Substitutions in a minibinder against fatty acid binding protein 6

The surface considered here, on fatty acid binding protein 6 from the fish group Percomorphaceae, is formed by the target's short helices, several of its strands and the loops between them. The binder is a 67-residue miniprotein.

Target sequence: MKFAGKYELESQSNYEEFLEAIDLVNAKTEHKVVTEVVQDGNDFTWTQSIPNWSWTNKFTVGQECELLTMKNIKFKALVTLENGKLSIPFPQYLFTAEIIDDKLVMTCVTPGEKGVTFRRVNKRI

Starting binder sequence: GPLLSAEELQKAFDKAFDAAEAAGLLKPFRFNSKKVLDLLREEFPDFSEDQIDQILNVFVHFPGQFQ

Predicted structure:
Amino acid sequence: MKFAGKYELESQSNYEEFLEAIDLVNAKTEHKVVTEVVQDGNDFTWTQSIPNWSWTNKFTVGQECELLTMKNIKFKALVTLENGKLSIPFPQYLFTAEIIDDKLVMTCVTPGEKGVTFRRVNKRI
Amino acid sequence: GPLLSAEELQKAFDKAFDAAEAAGLLKPFRFNSKKVLDLLREEFPDFSEDQIDQILNVFVHFPGQFQ
């Protein structure tokens, strides 16, 4: 599965966060979130950005890699790719990504029986 | 007024994040945008609304990826 490309946030769903985001529609929280993925085999450079802000991680699938939170706090995680689904265990949530109908679908799930799922669908640009 | 540069935005966000965390406003993917907006206005009284919106956009669009 090829993840390489540029994507712009098209929609997102998390019912608690969705209610808060709706309250801010008039505060110019427009869909200008961009994800750029550079992929060379199992080597990834994954960047998420808004105007004047970006967050980049470099990792290799199948290897424990040093990653950064958006506060630039270092942590180690084994990145996996199984059945076209990329998984990165962040300190407080599991990040997953896959391509569905040529869109980049990203999900963050917090642990526990009542885990919160935050989902984003990103169109290729 | 001009938008914050990437460096200015990073510094402002780091300060805002620490304040929001101390105020108990940050839980993964459970974000109260109105309370954070109020906090940003208190932390940065000299920033324009466009500059406040730049910082808020980081919180809104990346609500749980800080941790």

Each step makes several substitutions in the parent, the best design so far. All structures and outcomes come from computation, and none has been measured in the laboratory.

Step 1 makes K34I in the binder's second helix and H61R in its third. The starting design has no reliably placed complex, so the contacts of its residues are unknown. The variant ranks lower. Its own placement is also uncertain, leaving no contacts to explain the loss.

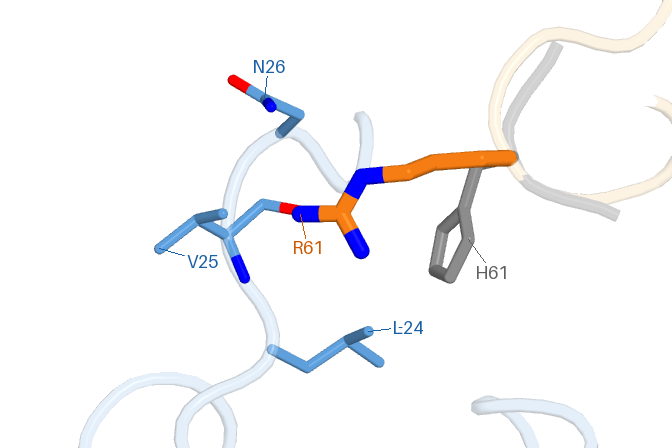
H61R near target Leu24, Val25 and Asn26, with the old binder overlaid on the new pose, the old side chain gray, the new one orange and target residues blue. Dashes in these pictures mark polar contacts in a single prediction; the text counts only contacts that most of the models share.

Step 2 combines S5T, in the binder's opening loop, with F29V, in its strand. Predicted affinity is lower, and no clear binding mode emerges. Valine suits a strand but offers less nonpolar surface than phenylalanine, which may matter here.

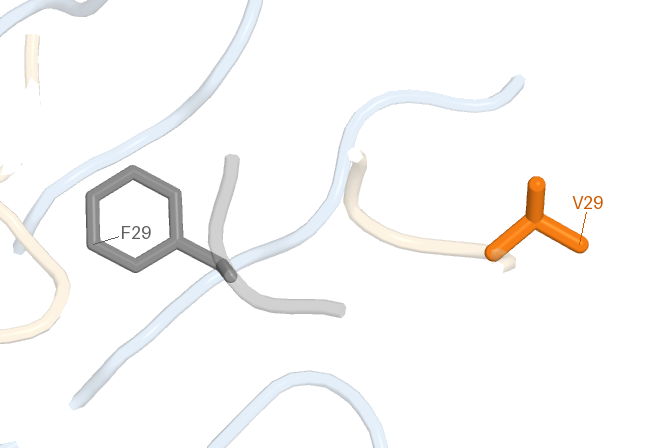
F29V, with the old binder overlaid on the new pose and no target residue near enough to draw.

In step 3, F29Y adds a hydroxyl to the same strand residue, and G64F puts a ring into the binder's C-terminal loop. This design ranks lower than the parent. The extra aromatic bulk does not settle it on the target.

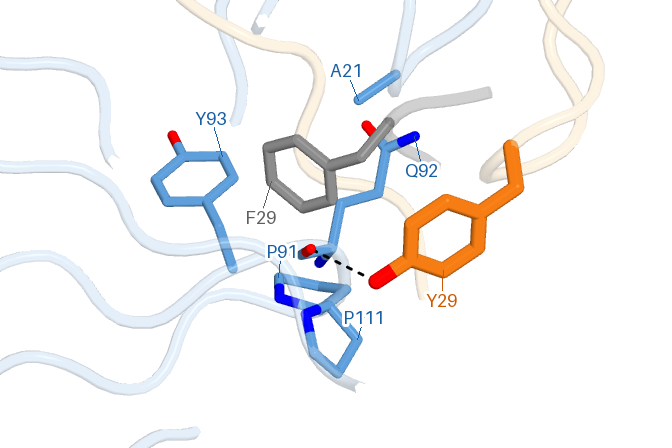
F29Y with target Ala21, Pro91, Gln92 and Tyr93, the old binder superposed on the new pose.

Step 4 pairs S5T with Q54I, which exchanges an amide in the third helix for a branched hydrocarbon. The result is lower predicted affinity, with no dependable structure to suggest why.

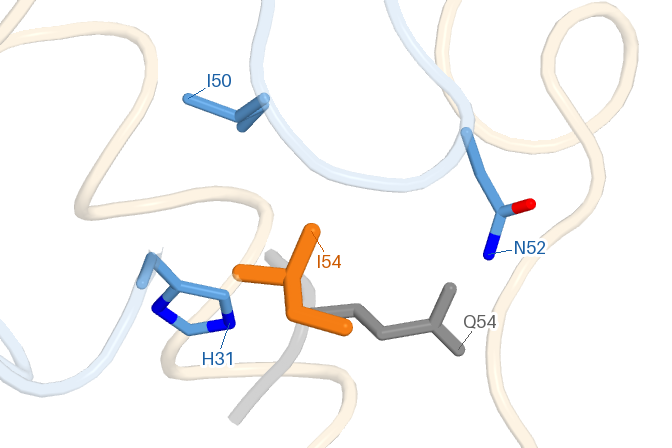
Q54I beside target His31, Ile50 and Asn52.

Step 5 makes F29N in the strand and D53G in the third helix. The pair ranks lower and leaves the pose unresolved. Losing a ring or loosening a helix with glycine could each contribute.

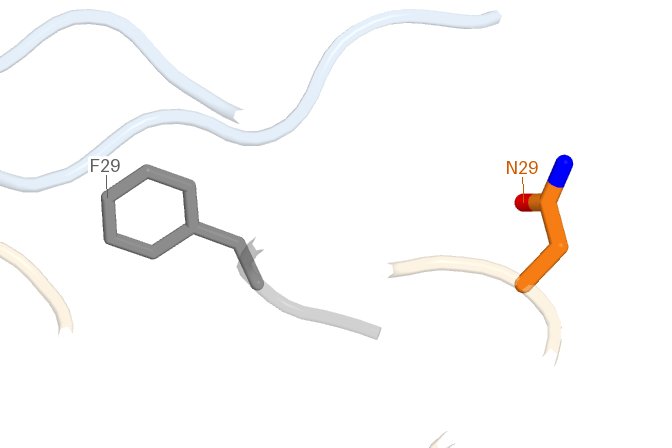
F29N, with the old binder superposed on the new pose and no target residue within drawing range.

In step 6, D18Q removes a charge from the first helix, and P28L replaces the rigid residue just before the strand. Predicted affinity is again lower. The complex remains too uncertain to interpret.

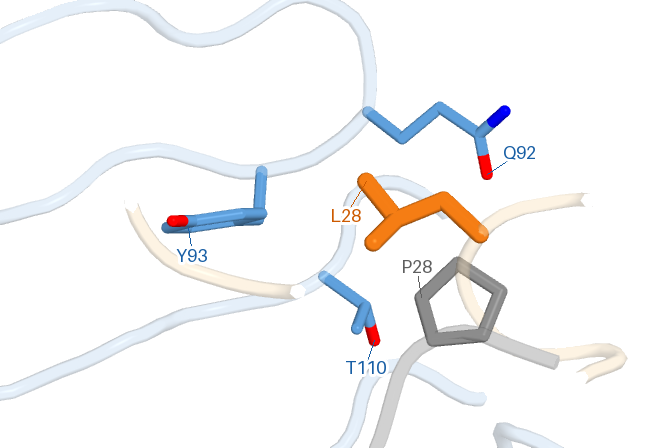
P28L near target Gln92, Tyr93 and Thr110.

Step 7 makes R30G in the strand and rebuilds the C-terminal loop with F62M, G64F and Q65N. The variant ranks lower, still without a defined position, and the four effects cannot be separated.

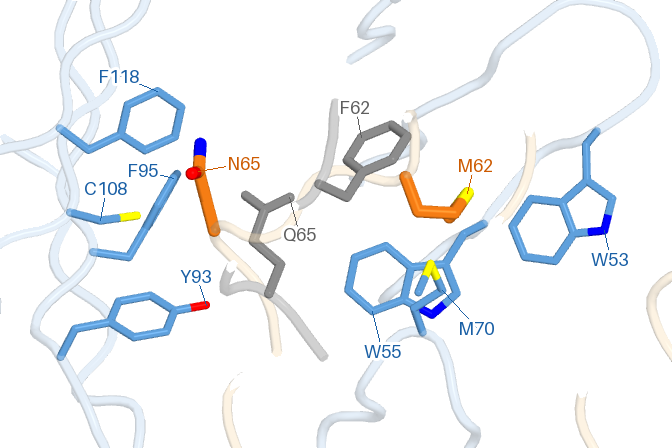
Q65N and F62M among target Trp53, Trp55, Met70, Tyr93 and Phe118.

Step 8 puts proline into the strand with F29P and an acid into the third helix with N57E. The ranking is essentially unchanged, and the starting design remains the parent. A tie between two poorly placed binders says little about what an established interface would tolerate.

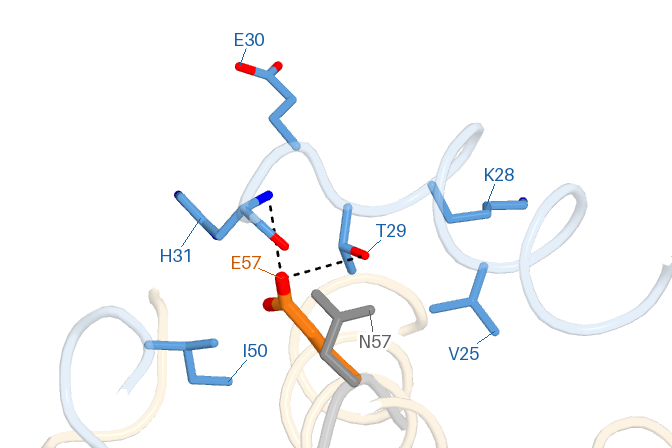
N57E near target Val25, Lys28, Thr29 and His31.

Step 9 alters two neighbors in the first helix: F13Y adds a hydroxyl, and D14N turns an acid into an amide. Predicted affinity is far higher, and the binder now takes a definite position. Its Tyr13 rests against target Met70, while its Asn14 lies along target Lys71 and hydrogen bonds to that residue's backbone. These contacts plausibly anchor the helix to a target loop, although neither substitution can be credited alone. This design becomes the parent.

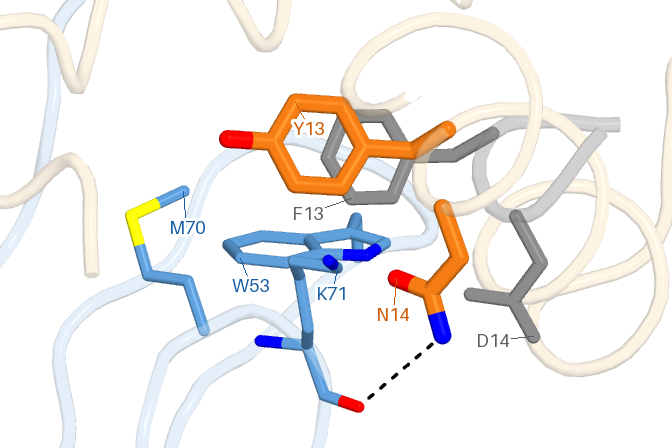
F13Y and D14N with target Trp53, Met70 and Lys71.

Step 10 makes S33M, E49W, P63V and Q65S. In the binder's helices, Ser33 sits against target Ala21 and Glu49 grazes target Lys28. In its terminal loop, Pro63 meets target Phe18 and Phe118, while Gln65 hydrogen bonds to target Gln48 and contacts Trp55 and Met70. The variant ranks far lower and loses its defined pose. Crowding at position 33 or a loss of loop shape could be responsible.

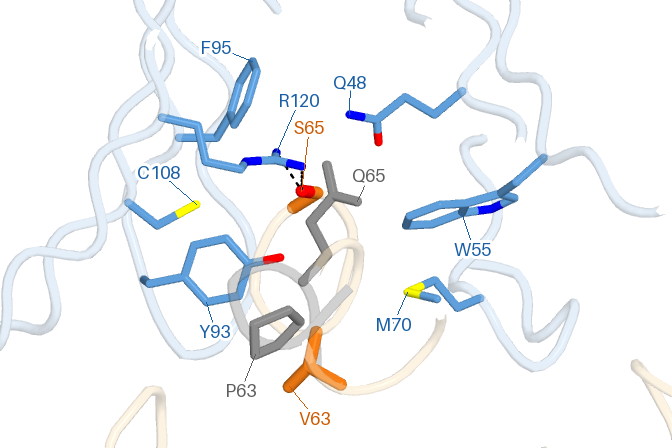
Q65S and P63V with target Gln48, Trp55, Met70 and Tyr93.

Step 11 combines L9V, F62H, F66Y and Q67E. Binder Leu9 leans on target Trp53, and binder Phe62 nestles among target residues including Val33, Ile50, Trp53 and Met70. The binder's Phe66 and Gln67 make only glancing contacts, around target Gln92. Predicted affinity is far lower, and placement becomes unreliable. Polar histidine may be a poor match for the largely nonpolar surroundings of position 62.

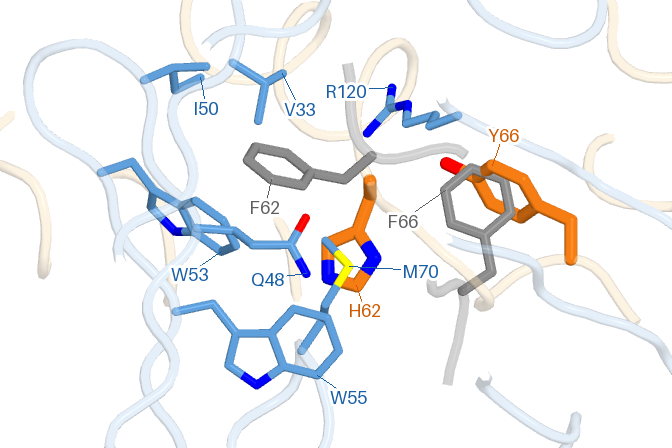
F62H and F66Y near target Val33, Ile50, Trp53 and Met70, the variant overlaid on the parent's pose.

Step 12 makes G64S and F66R in the terminal loop. Binder Gly64 lightly touches target Tyr93, Cys108 and Phe118, and binder Phe66 brushes target Met70, Gln92 and Tyr93. The design ranks far lower, with no settled pose. Such light contacts hardly explain the loss. Glycine may permit a necessary turn, or arginine may bring charge too near a hydrophobic surface.

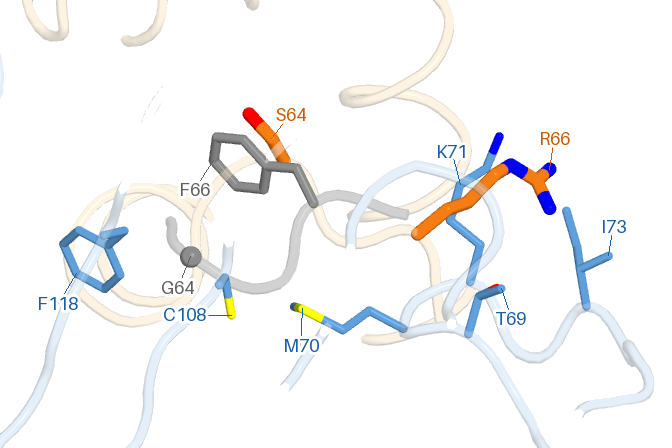
G64S and F66R near target Met70, Lys71, Cys108 and Phe118, the variant overlaid on the parent's pose.

Step 13 introduces Q10R, F29Y, H61N and F62M. Binder Gln10 hydrogen bonds to target Trp53 and the Met70 backbone, and binder Phe29 covers target Tyr93, Cys108, Thr110, Val116 and Phe118. The binder's His61 and Phe62 both contact target Val33 and Ile50, and the His61 backbone bonds to target Arg120. Predicted affinity is far lower, and the complex is no longer well defined. Disturbing several fitted side chains together is probably too much for this interface.

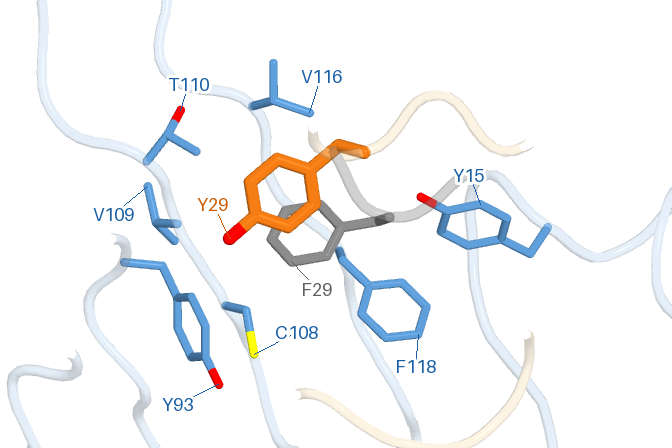
F29Y among target Tyr93, Cys108, Thr110, Val116 and Phe118.

Step 14 makes A6Q, L9I, N32D and N57A. In the binder's first helix, Ala6 just reaches target Asn52 and Trp53, and Leu9 rests on that tryptophan. Binder Asn32, in a loop, has no consistent partner, while binder Asn57 touches target Val25 and hydrogen bonds to His31. The variant ranks higher and becomes the parent.

The new Gln6 lies against target Trp53 and bonds to the Ser54 backbone, and the new Ile9 contacts target Asn52 and Trp53. Binder Ala57 sits against target His31 without the hydrogen bond, and binder Asp32 still lacks a partner. Elsewhere, binder Lys34 gains target Leu24, and binder Val60 replaces Pro63 against target Phe18. A fuller grip around target Trp53 is a plausible reason for the gain, though no substitution is tested alone.

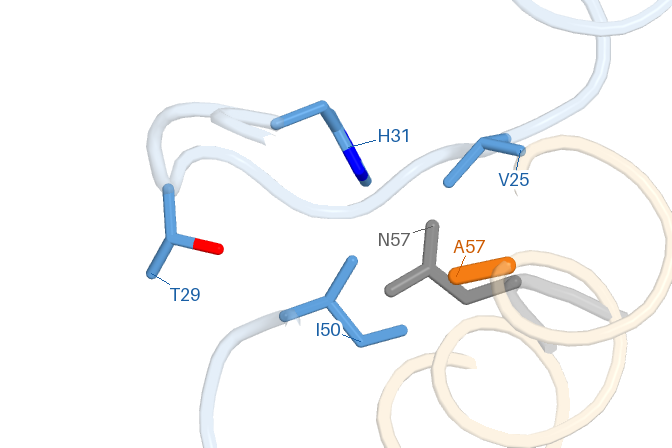
N57A with target Val25, Thr29, His31 and Ile50.

Step 15 swaps two loop residues through P63G and G64P. In the parent, Pro63 rests on target Phe118 and Gly64 skims target Tyr93. Predicted affinity is lower. The new Gly63 only brushes target Met70, and the new Pro64 finds no lasting contact. Other contacts rearrange, including the loss of a backbone bond from binder Leu4 to target Asn52. The turn seems to depend on the order of its rigid and flexible residues.

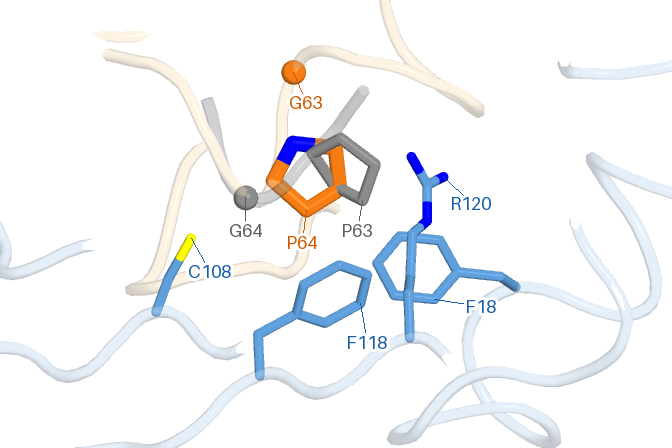
P63G and G64P near target Phe18, Cys108, Phe118 and Arg120.

Step 16 pairs P63G, again removing the ring that meets target Phe118, with F31V at a strand position that has no steady partner. This design ranks far lower. Binder Val31 grazes target Tyr15 and Phe18, binder Gly63 holds no contact, and binder Val60 leaves target Phe18. Binder Arg41 also approaches the like charge of target Lys28. The phenylalanine may support the binder's own fold, so that its removal compounds the loosening of the loop.

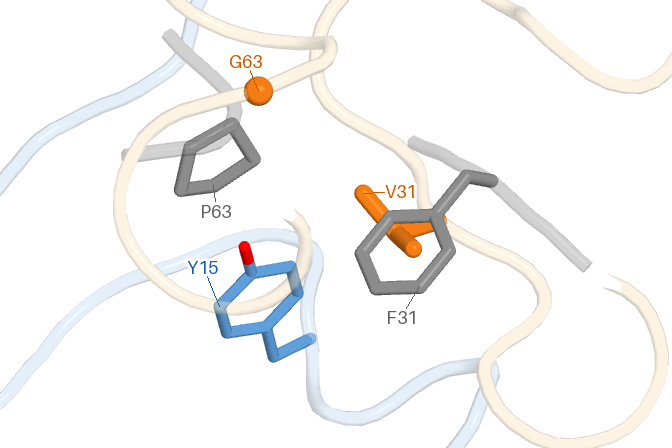
P63G and F31V with target Tyr15, the old binder overlaid on the new pose.

Step 17 makes N14E and Q65N. Binder Asn14 contacts target Lys71 and bonds to its backbone, while binder Gln65, in this parent, only grazes target Tyr93. Predicted affinity is higher, and both substitutions are carried forward. Binder Glu14 stays against target Lys71 without the hydrogen bond, binder Asn65 meets target Gln92, and binder Phe66 gains target Phe118. The shorter amide may let the loop seat better. Glutamate may also suit the nearby lysine, although no salt bridge between them is modelled.

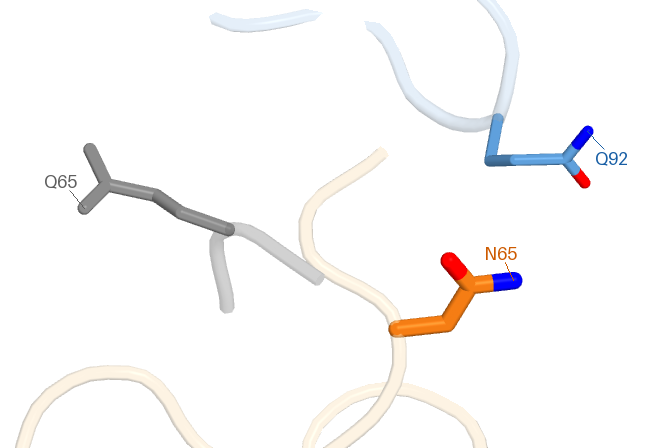
Q65N beside target Gln92, the old binder superposed on the new pose.

Step 18 combines Y13W, D18E, Q54S and L56E. In the binder's first helix, Tyr13 contacts target Met70 and Asp18 forms a salt bridge with target Lys71. In its third, Gln54 scarcely reaches target Asn52, and Leu56 lies on target Leu24 and Val25. The variant ranks far lower and cannot be placed with confidence. A charge facing two aliphatic side chains is a likely cause, though the larger residues at 13 and 18 could also fit poorly.

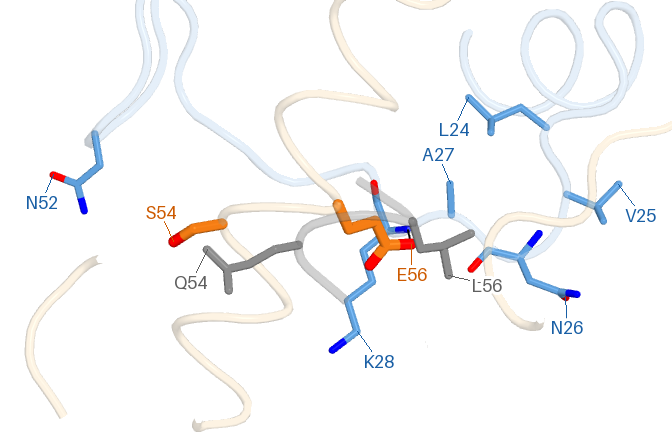
L56E and Q54S near target Leu24, Val25, Asn26 and Asn52.

Step 19 makes F29R and F66W. Both binder phenylalanines contact target Tyr93, Cys108 and Phe118, with Phe29 extending to target Thr110 and Val116, and Phe66 to target Met70. Predicted affinity is lower, so the parent is kept. The pose shifts, leaving binder Arg29 on target Val116 alone and binder Trp66 on target Phe118 alone. Binder Arg30 also loses its salt bridge to target Glu17. New contacts from binder Phe62 to target Val33 and Ile50 apparently cannot make up for breaking the aromatic cluster.

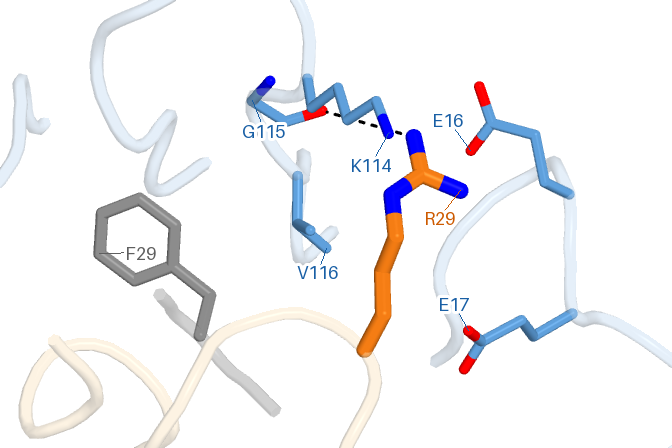
F29R near target Glu16, Glu17 and Val116, the old binder overlaid on the new pose.

The best design is the one from step 17. It carries A6Q, L9I, F13Y, D14E, N32D, N57A and Q65N, ranks far higher than the start, and has a confidently predicted interface.

Final binder sequence: GPLLSQEEIQKAYEKAFDAAEAAGLLKPFRFDSKKVLDLLREEFPDFSEDQIDQILAVFVHFPGNFQ

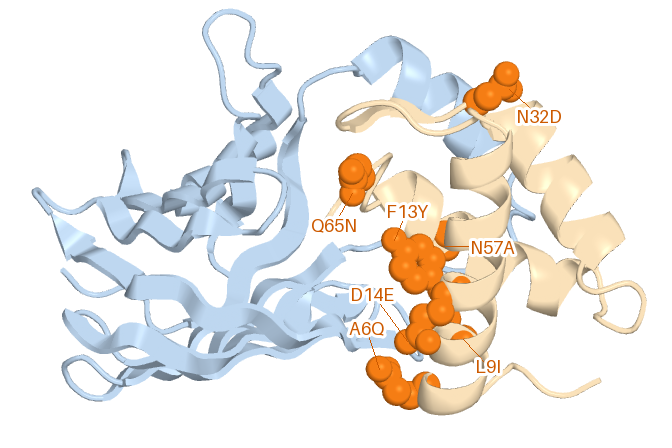
The whole final complex, with the target pale blue, the binder pale orange and side chains that differ from the start as orange spheres.

The predictions favor a binder whose first helix grips target Trp53, Met70 and Lys71. On the binder, this takes hydrogen-bonding glutamines at 6 and 10, an aliphatic residue at 9, tyrosine at 13, glutamate or asparagine at 14, and a salt-bridging aspartate at 18. They also favor binder phenylalanines at 29 and 66 against target Tyr93, Cys108 and Phe118, with binder Arg30 paired to target Glu17. The binder's nonpolar Leu56 and Val60 cover the target's helical region, and the rings of its His61 and Phe62 lie against the target's strands, followed by proline at 63 and glycine at 64.

The changes to avoid are inferred from substitutions made in groups. The predictions disfavor charge at binder positions 29, 56 and 66, replacement of Phe62, and disturbance of the proline-glycine turn. They also counsel against treating a residue such as binder Phe31 as expendable merely because it makes little contact with the target.